Side-chain edits in a minibinder against HypA

The target is the hydrogenase maturation factor HypA from Halobacteria: MHEISIANGILSRAVDAANEHGADRIDALTIEIGRATHVNPEQVVFCLEAITDSTPAAEATIRTETIQPRAECDCGWEGTPESLDLPGGFAPNIRCPDCGQRADLVRGRECRLASIEVPDASPEDKPPARRADDVRGSPS

The starting design is a 64-residue minibinder: SYFMELMEKMRKYLLRKYPGKKPAERVNALWAEAEENGEKNPDLYFDRFLNLFMELKAEAEAEQ

Backbone model:
Amino acid sequence: MHEISIANGILSRAVDAANEHGADRIDALTIEIGRATHVNPEQVVFCLEAITDSTPAAEATIRTETIQPRAECDCGWEGTPESLDLPGGFAPNIRCPDCGQRADLVRGRECRLASIEVPDASPEDKPPARRADDVRGSPS
Amino acid sequence: SYFMELMEKMRKYLLRKYPGKKPAERVNALWAEAEENGEKNPDLYFDRFLNLFMELKAEAEAEQ
Repeated sequence: MHEISIANGILSRAVDAANEHGADRIDALTIEIGRATHVNPEQVVFCLEAITDSTPAAEATIRTETIQPRAECDCGWEGTPESLDLPGGFAPNIRCPDCGQRADLVRGRECRLASIEVPDASPEDKPPARRADDVRGSPS
Repeated sequence: SYFMELMEKMRKYLLRKYPGKKPAERVNALWAEAEENGEKNPDLYFDRFLNLFMELKAEAEAEQ
């Protein structure tokens, strides 16, 4: 269920990005998956391949990159939590190595599209997205 | 329902990706259970499809 929600969001973003580039086919997409999600990237890829079948991404190569968790503490510490085995998924009990207080996770919960590749792009077609009505706004 | 449509797409993908007789029997057996029980426990059957995918992938790679 969680993996499907991630895959649907990524697909929607990929199709939107392809449309912004004037492309009707996606050759590759790259996904960033945070380790703190405890999401298996292979299962997200499976979900994507199941749902992309009748979309512009139907034949896309899907690549995944893992985002390392990053935490901050009120004491000023900032870094990767000592425990990379984050229990229970979403609300890890992260302790600051300097002061022992609970630290806040500021990166590592993302599940998002990082980039797409489209066929033999037309280089002169680069900036149409900046002229769109929603260049500054995020319509989705 | 959305989850039943999704599980049907997962079934279609697995049958296409792993077309052997034994993989197909496993996929269709899980689908038959999901047709009967999937709307009552969609998370369970979704997870079982994910696990079946991982098993079929590993088995196919081991036969190389």

The site combines the target's N-terminal residues, including Met1, Ile4 and Asn8, with a helix carrying Glu42, Gln43, Phe46 and Glu49. The binder meets it with helices 1 and 3, and has a Phe46 of its own. All structures and binding changes described here are a computer model's predictions, not measurements.

Trial 1. Q: The binder's Phe46, in helix 3, rests against target Met1, Ile4 and Cys47. What does Phe46→Ala do? A: It is expected to reduce affinity, so the starting design remains the current lead. Alanine reaches only Met1. Binder Met10 picks up target Ile4, but this probably cannot replace the nonpolar surface that the ring buries.

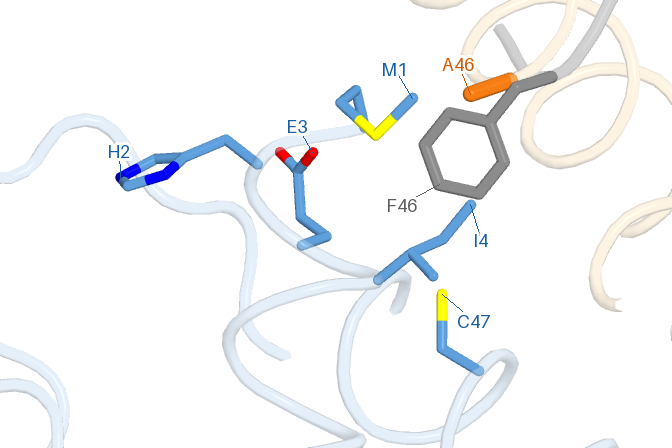
Phe46→Ala near target Met1, His2, Glu3, Ile4 and Cys47, with the old side chain gray, the new one orange and target residues blue. The close-ups each come from a single predicted structure, whose polar contacts are dashed; some don't hold up in repeat predictions, and the text doesn't count them.

Trial 2. Q: What follows from Leu14→Lys, where the helix 1 leucine touches target Phe46? A: Predicted affinity falls sharply, and the edit is dropped. The model cannot place this variant reliably, so its contacts are unknown. A charged side chain is probably a poor substitute for leucine beside an aromatic ring.

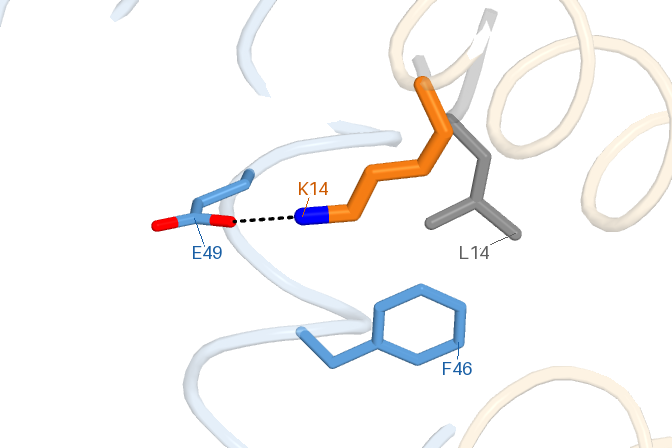
Leu14→Lys with target Phe46 and Glu49.

Trial 3. Q: Binder Met54, in helix 3, lies along target Glu42 and Gln43. How does Met54→Lys fare? A: The edit is expected to reduce affinity and is not kept. Lysine only grazes Gln43 and forms no salt bridge with Glu42, suggesting that methionine's packing is worth more here than a nearby opposite charge.

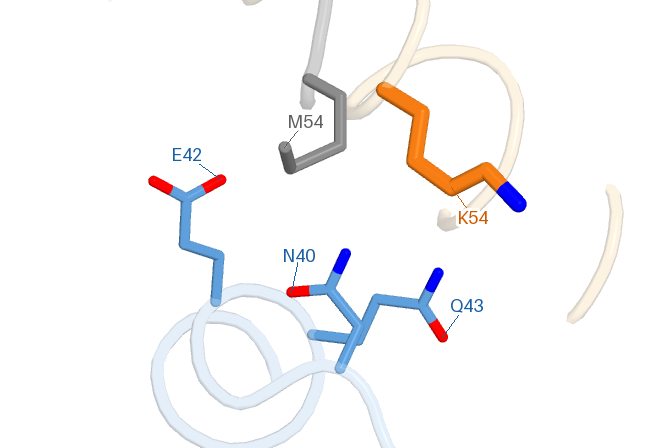
Met54→Lys beside target Asn40, Glu42 and Gln43.

Trial 4. Q: What about Asp43→Glu, at a helix 3 position that contacts target Met1? A: This is expected to enhance affinity, and the variant becomes the current lead. Glutamate also contacts Met1, so no new partner explains the gain. Its longer reach or greater tendency to form a helix may help.

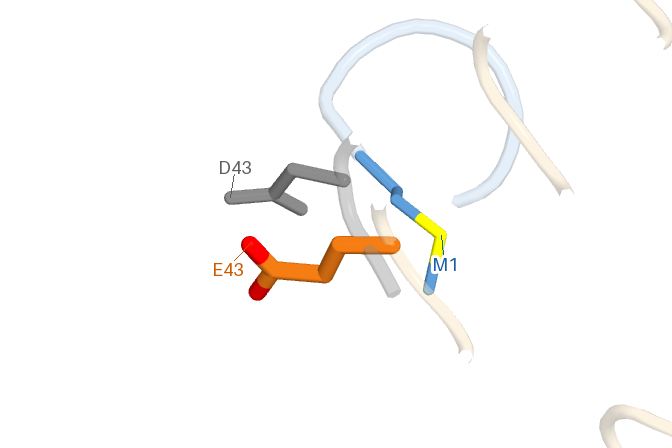
Asp43→Glu next to target Met1.

Trial 5. Q: Binder Met10, in helix 1, leans on target Phe46. What happens with Met10→Leu? A: A large reduction in affinity is expected, and methionine stays. No dependable bound arrangement emerges. Both residues are hydrophobic, so shape is the likely issue: branched leucine may not fit where flexible methionine does.

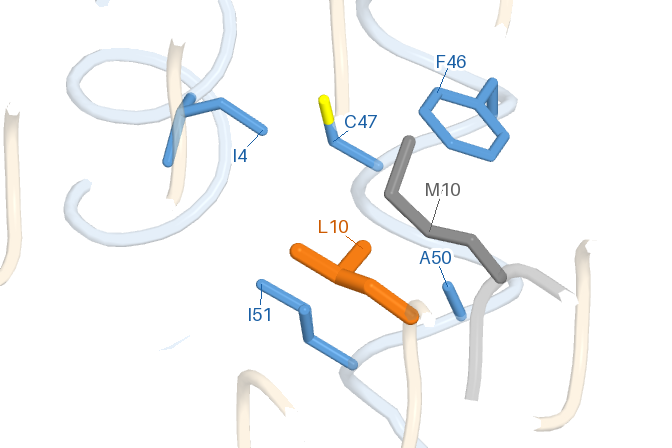
Met10→Leu among target Ile4, Phe46, Cys47, Ala50 and Ile51.

Trial 6. Q: The current lead's Glu43 touches target Met1. What is the effect of Glu43→Ile? A: It is expected to reduce affinity greatly, so glutamate is retained. Isoleucine still touches Met1, and the contacts leave the loss unexplained. Removing the negative charge or putting a beta-branched residue in the helix could be responsible.

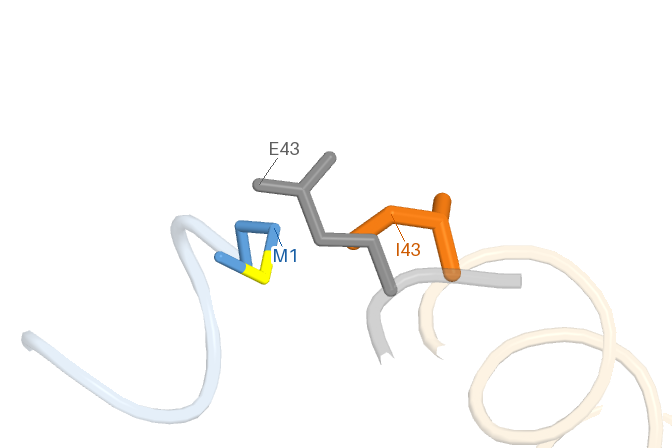
Glu43→Ile with target Met1.

Trial 7. Q: Binder Leu50, in helix 3, sits against target Glu3, Gln43 and Phe46. What comes of Leu50→Gly? A: The edit is expected to enhance affinity and joins Glu43 in the current lead. Glycine's backbone hydrogen-bonds to target Gln43, binder Tyr13 gains target Ala50, and binder Phe49 gains target Phe46. Meanwhile, binder Phe3 and Glu43 lose their packing with target Met1, and binder Phe46 loses target Cys47. Removing the side chain may let the binder settle closer to the target helix, outweighing glycine's usual cost to helix stability.

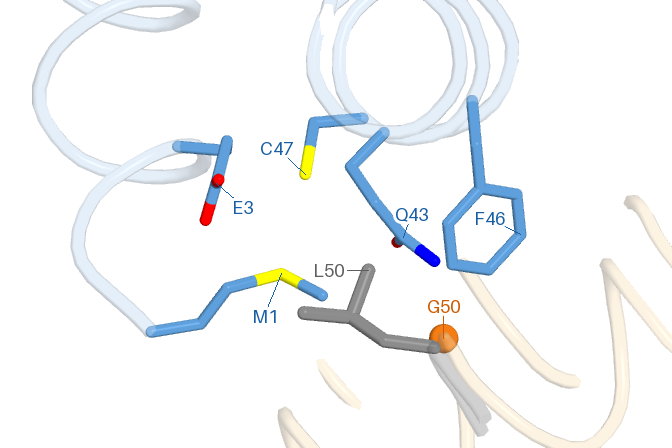
Leu50→Gly facing target Met1, Glu3, Gln43, Phe46 and Cys47.

Trial 8. Q: Binder Lys9, in helix 1, only brushes target Ala50 and Ile51. How does Lys9→Arg compare? A: Expected affinity is much lower, and the edit is set aside. Arginine settles against target Ala50 and Asp53, but binder Tyr2 loses its hydrogen bond to target Asn8 and binder Tyr13 loses Ala50. The bulkier group may gain its contacts at its neighbours' expense.

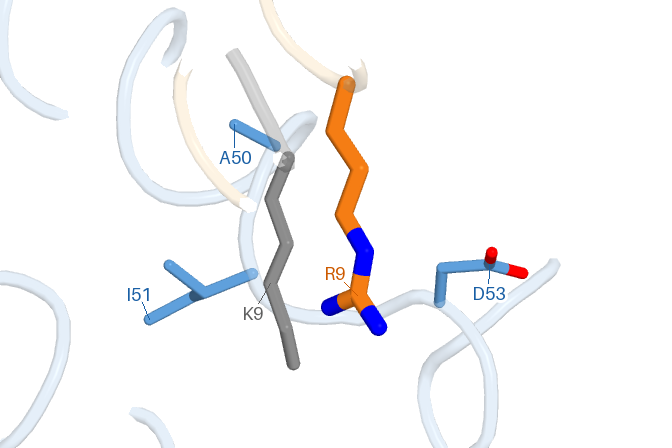
Lys9→Arg near target Ala50, Ile51 and Asp53.

Trial 9. Q: What does Phe53→Ile do, given that this helix 3 ring meets target Phe46? A: It is expected to reduce affinity severely, leaving the current lead unchanged. The variant's placement on the target is uncertain. Isoleucine probably lacks the reach and flat face needed to replace a contact between rings.

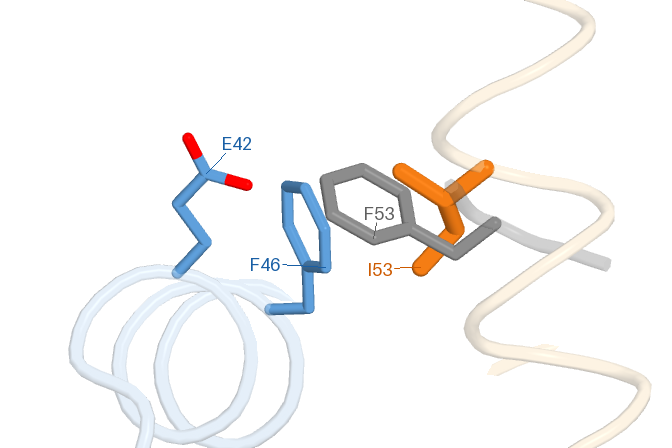
Phe53→Ile beside target Glu42 and Phe46.

Trial 10. Q: Binder Tyr13, in helix 1, covers target Phe46, Glu49 and Ala50. What results from Tyr13→Asp? A: Predicted affinity is about the same, and the current lead keeps tyrosine. Aspartate sits near the like charge of Glu49. Binder Tyr2, Leu6 and Phe46 lose their links to target Asn8, Ile4 and Met1, respectively. However, Leu6 gains target Ile51, while binder Lys9 touches target Asp53 and hydrogen-bonds to the Glu49 backbone. These changes may roughly cancel.

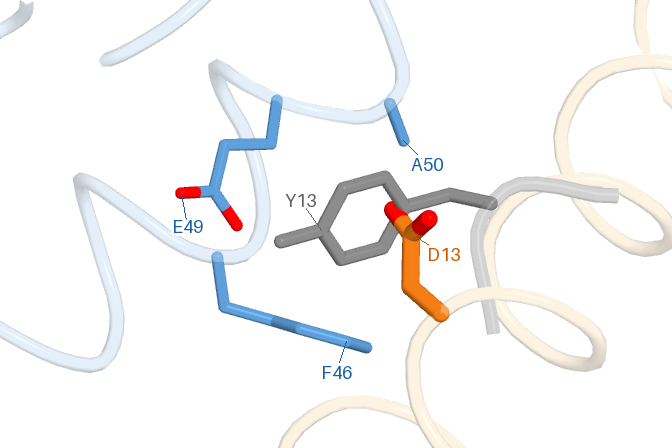
Tyr13→Asp with target Phe46, Glu49 and Ala50.

Trial 11. Q: And Tyr13→Lys, replacing the same ring against target Phe46, Glu49 and Ala50? A: This is expected to reduce affinity strongly and is not adopted. Lysine keeps Glu49 and Ala50 and hydrogen-bonds to the Glu49 backbone, but leaves target Phe46. Binder Leu6 and Met10 gain target Ile51 and Cys47, respectively, while binder Phe46 loses target Met1 and binder Asp47 nears the like-charged target Glu3. Since aspartate is tolerated, these wider shifts are a likelier cause than loss of the ring alone.

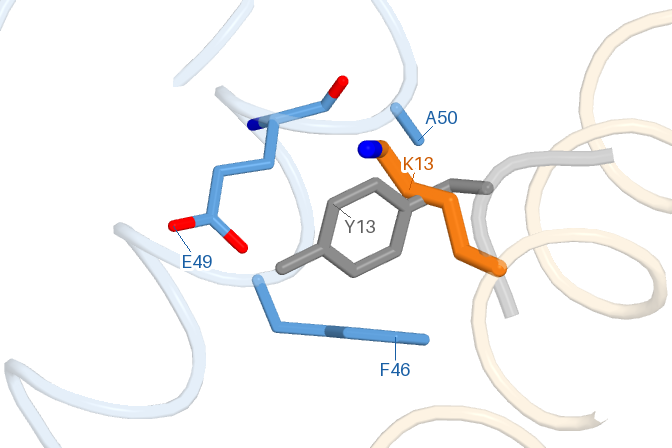
Tyr13→Lys with target Phe46, Glu49 and Ala50.

Trial 12. Q: How does Lys9→Phe fare, where the binder's lysine lightly touches target Ala50 and Ile51? A: The model predicts a steep drop in affinity, so lysine remains. There is no trustworthy complex from which to read contacts. Together with the arginine result, this suggests that the position accommodates broad, flat groups poorly, charged or not.

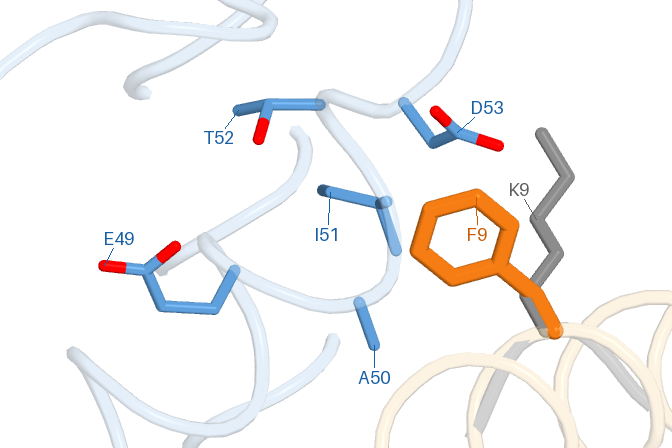
Lys9→Phe, laid onto the earlier design's pose, near target Glu49, Ala50, Ile51, Thr52 and Asp53.

Trial 13. Q: Binder Leu14 contacts target Phe46. What happens with Leu14→Ile? A: The swap is expected to reduce affinity substantially and is discarded. Isoleucine keeps that contact and binder Leu6 gains target Ile51, but binder Tyr13 loses target Ala50. Such modest changes hardly explain the size of the drop, though branching nearer the backbone may disturb helix 1.

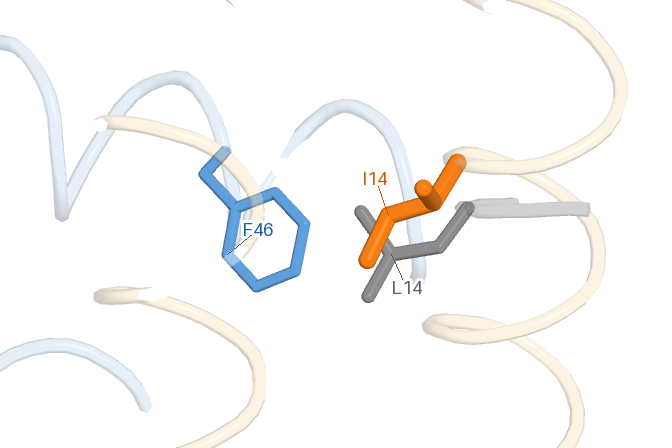
Leu14→Ile against target Phe46.

Trial 14. Q: Binder Lys57, in helix 3, forms a salt bridge with target Glu42. What follows from Lys57→Leu? A: Much weaker binding is predicted, and the current lead stands. Leucine scarcely reaches Glu42, and binder Tyr13 loses target Ala50. The missing charge pair is the likely cause.

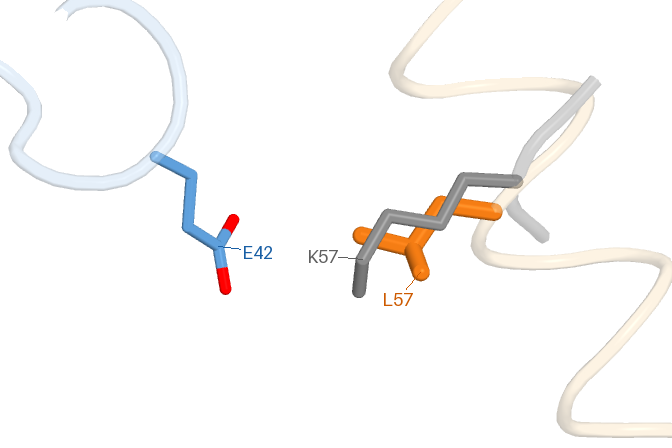
Lys57→Leu opposite target Glu42.

Trial 15. Q: Binder Glu43 now only skims target Met1. What does Glu43→Arg do? A: It is expected to reduce affinity sharply, so glutamate stays. Arginine's contact with Met1 is just as marginal, and binder Leu6 gains target Ile51, neither of which explains the loss. Taken with the isoleucine result, it suggests a preference for negative charge here.

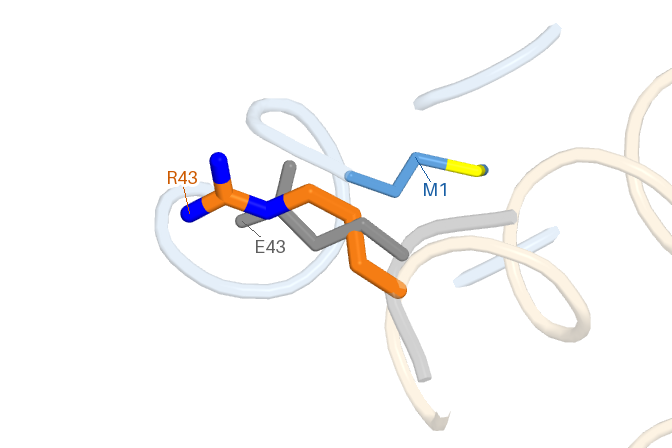
Glu43→Arg near target Met1.

Trial 16. Q: Binder Leu6, in helix 1, rests on target Ile4. What comes of Leu6→Gln? A: This edit is expected to enhance affinity and is carried into the current lead. Glutamine keeps the Ile4 contact and adds a hydrogen bond to target Asn8. It probably suits this border between nonpolar and polar surface, with its methylene groups serving one and its amide the other.

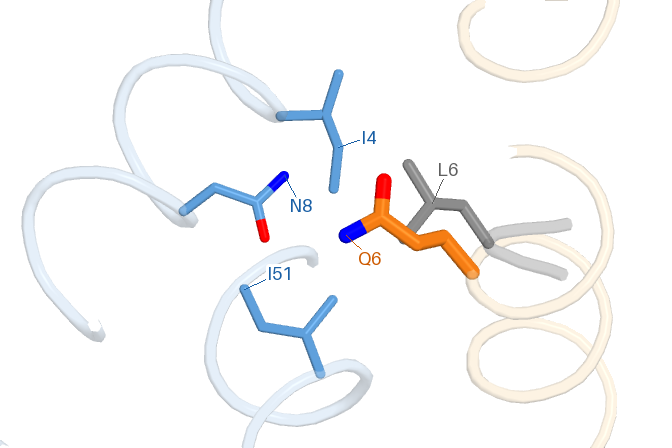
Leu6→Gln among target Ile4, Asn8 and Ile51.

The best design of the series carries Leu6→Gln/Asp43→Glu/Leu50→Gly, which together are expected to enhance affinity greatly over the start. Its interface is confidently predicted, and its sequence is: SYFMEQMEKMRKYLLRKYPGKKPAERVNALWAEAEENGEKNPELYFDRFGNLFMELKAEAEAEQ

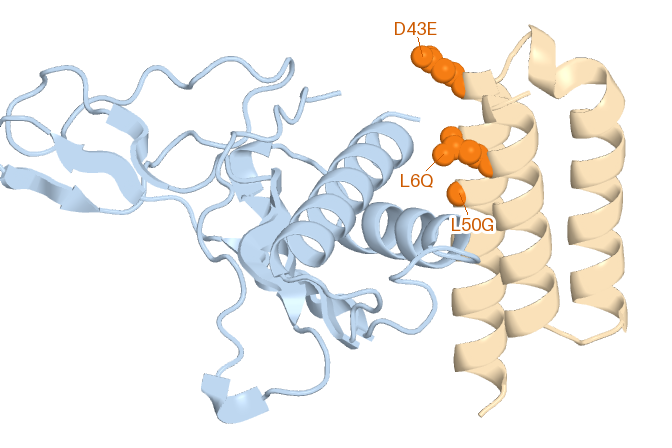
The whole final complex, with the target pale blue, the binder pale orange and side chains that differ from the start as orange spheres.

Against this target, the predictions favor surrounding the target's Phe46 with binder Met10, Tyr13, Leu14 and Phe53, while the binder's Phe46 covers target Met1 and Ile4. Shape appears to matter as well as hydrophobicity: flexible methionine at binder position 10, leucine at 14 and aromatic rings at 46 and 53. Position 13 tolerates aspartate. Glycine is preferred to leucine at 50, where the backbone bonds to target Gln43.

Around that core, the predictions favor hydrogen bonds from binder Tyr2 and Gln6 to target Asn8, lysine at 9, glutamate at 43 and methionine at 54 against target Glu42. Lysine is also preferred to leucine at 57, although its salt bridge is not among the final modelled contacts. They argue against lysine at 13, 14 or 54, isoleucine at 14, 43 or 53, bulkier groups at 9 and charge reversal at 43.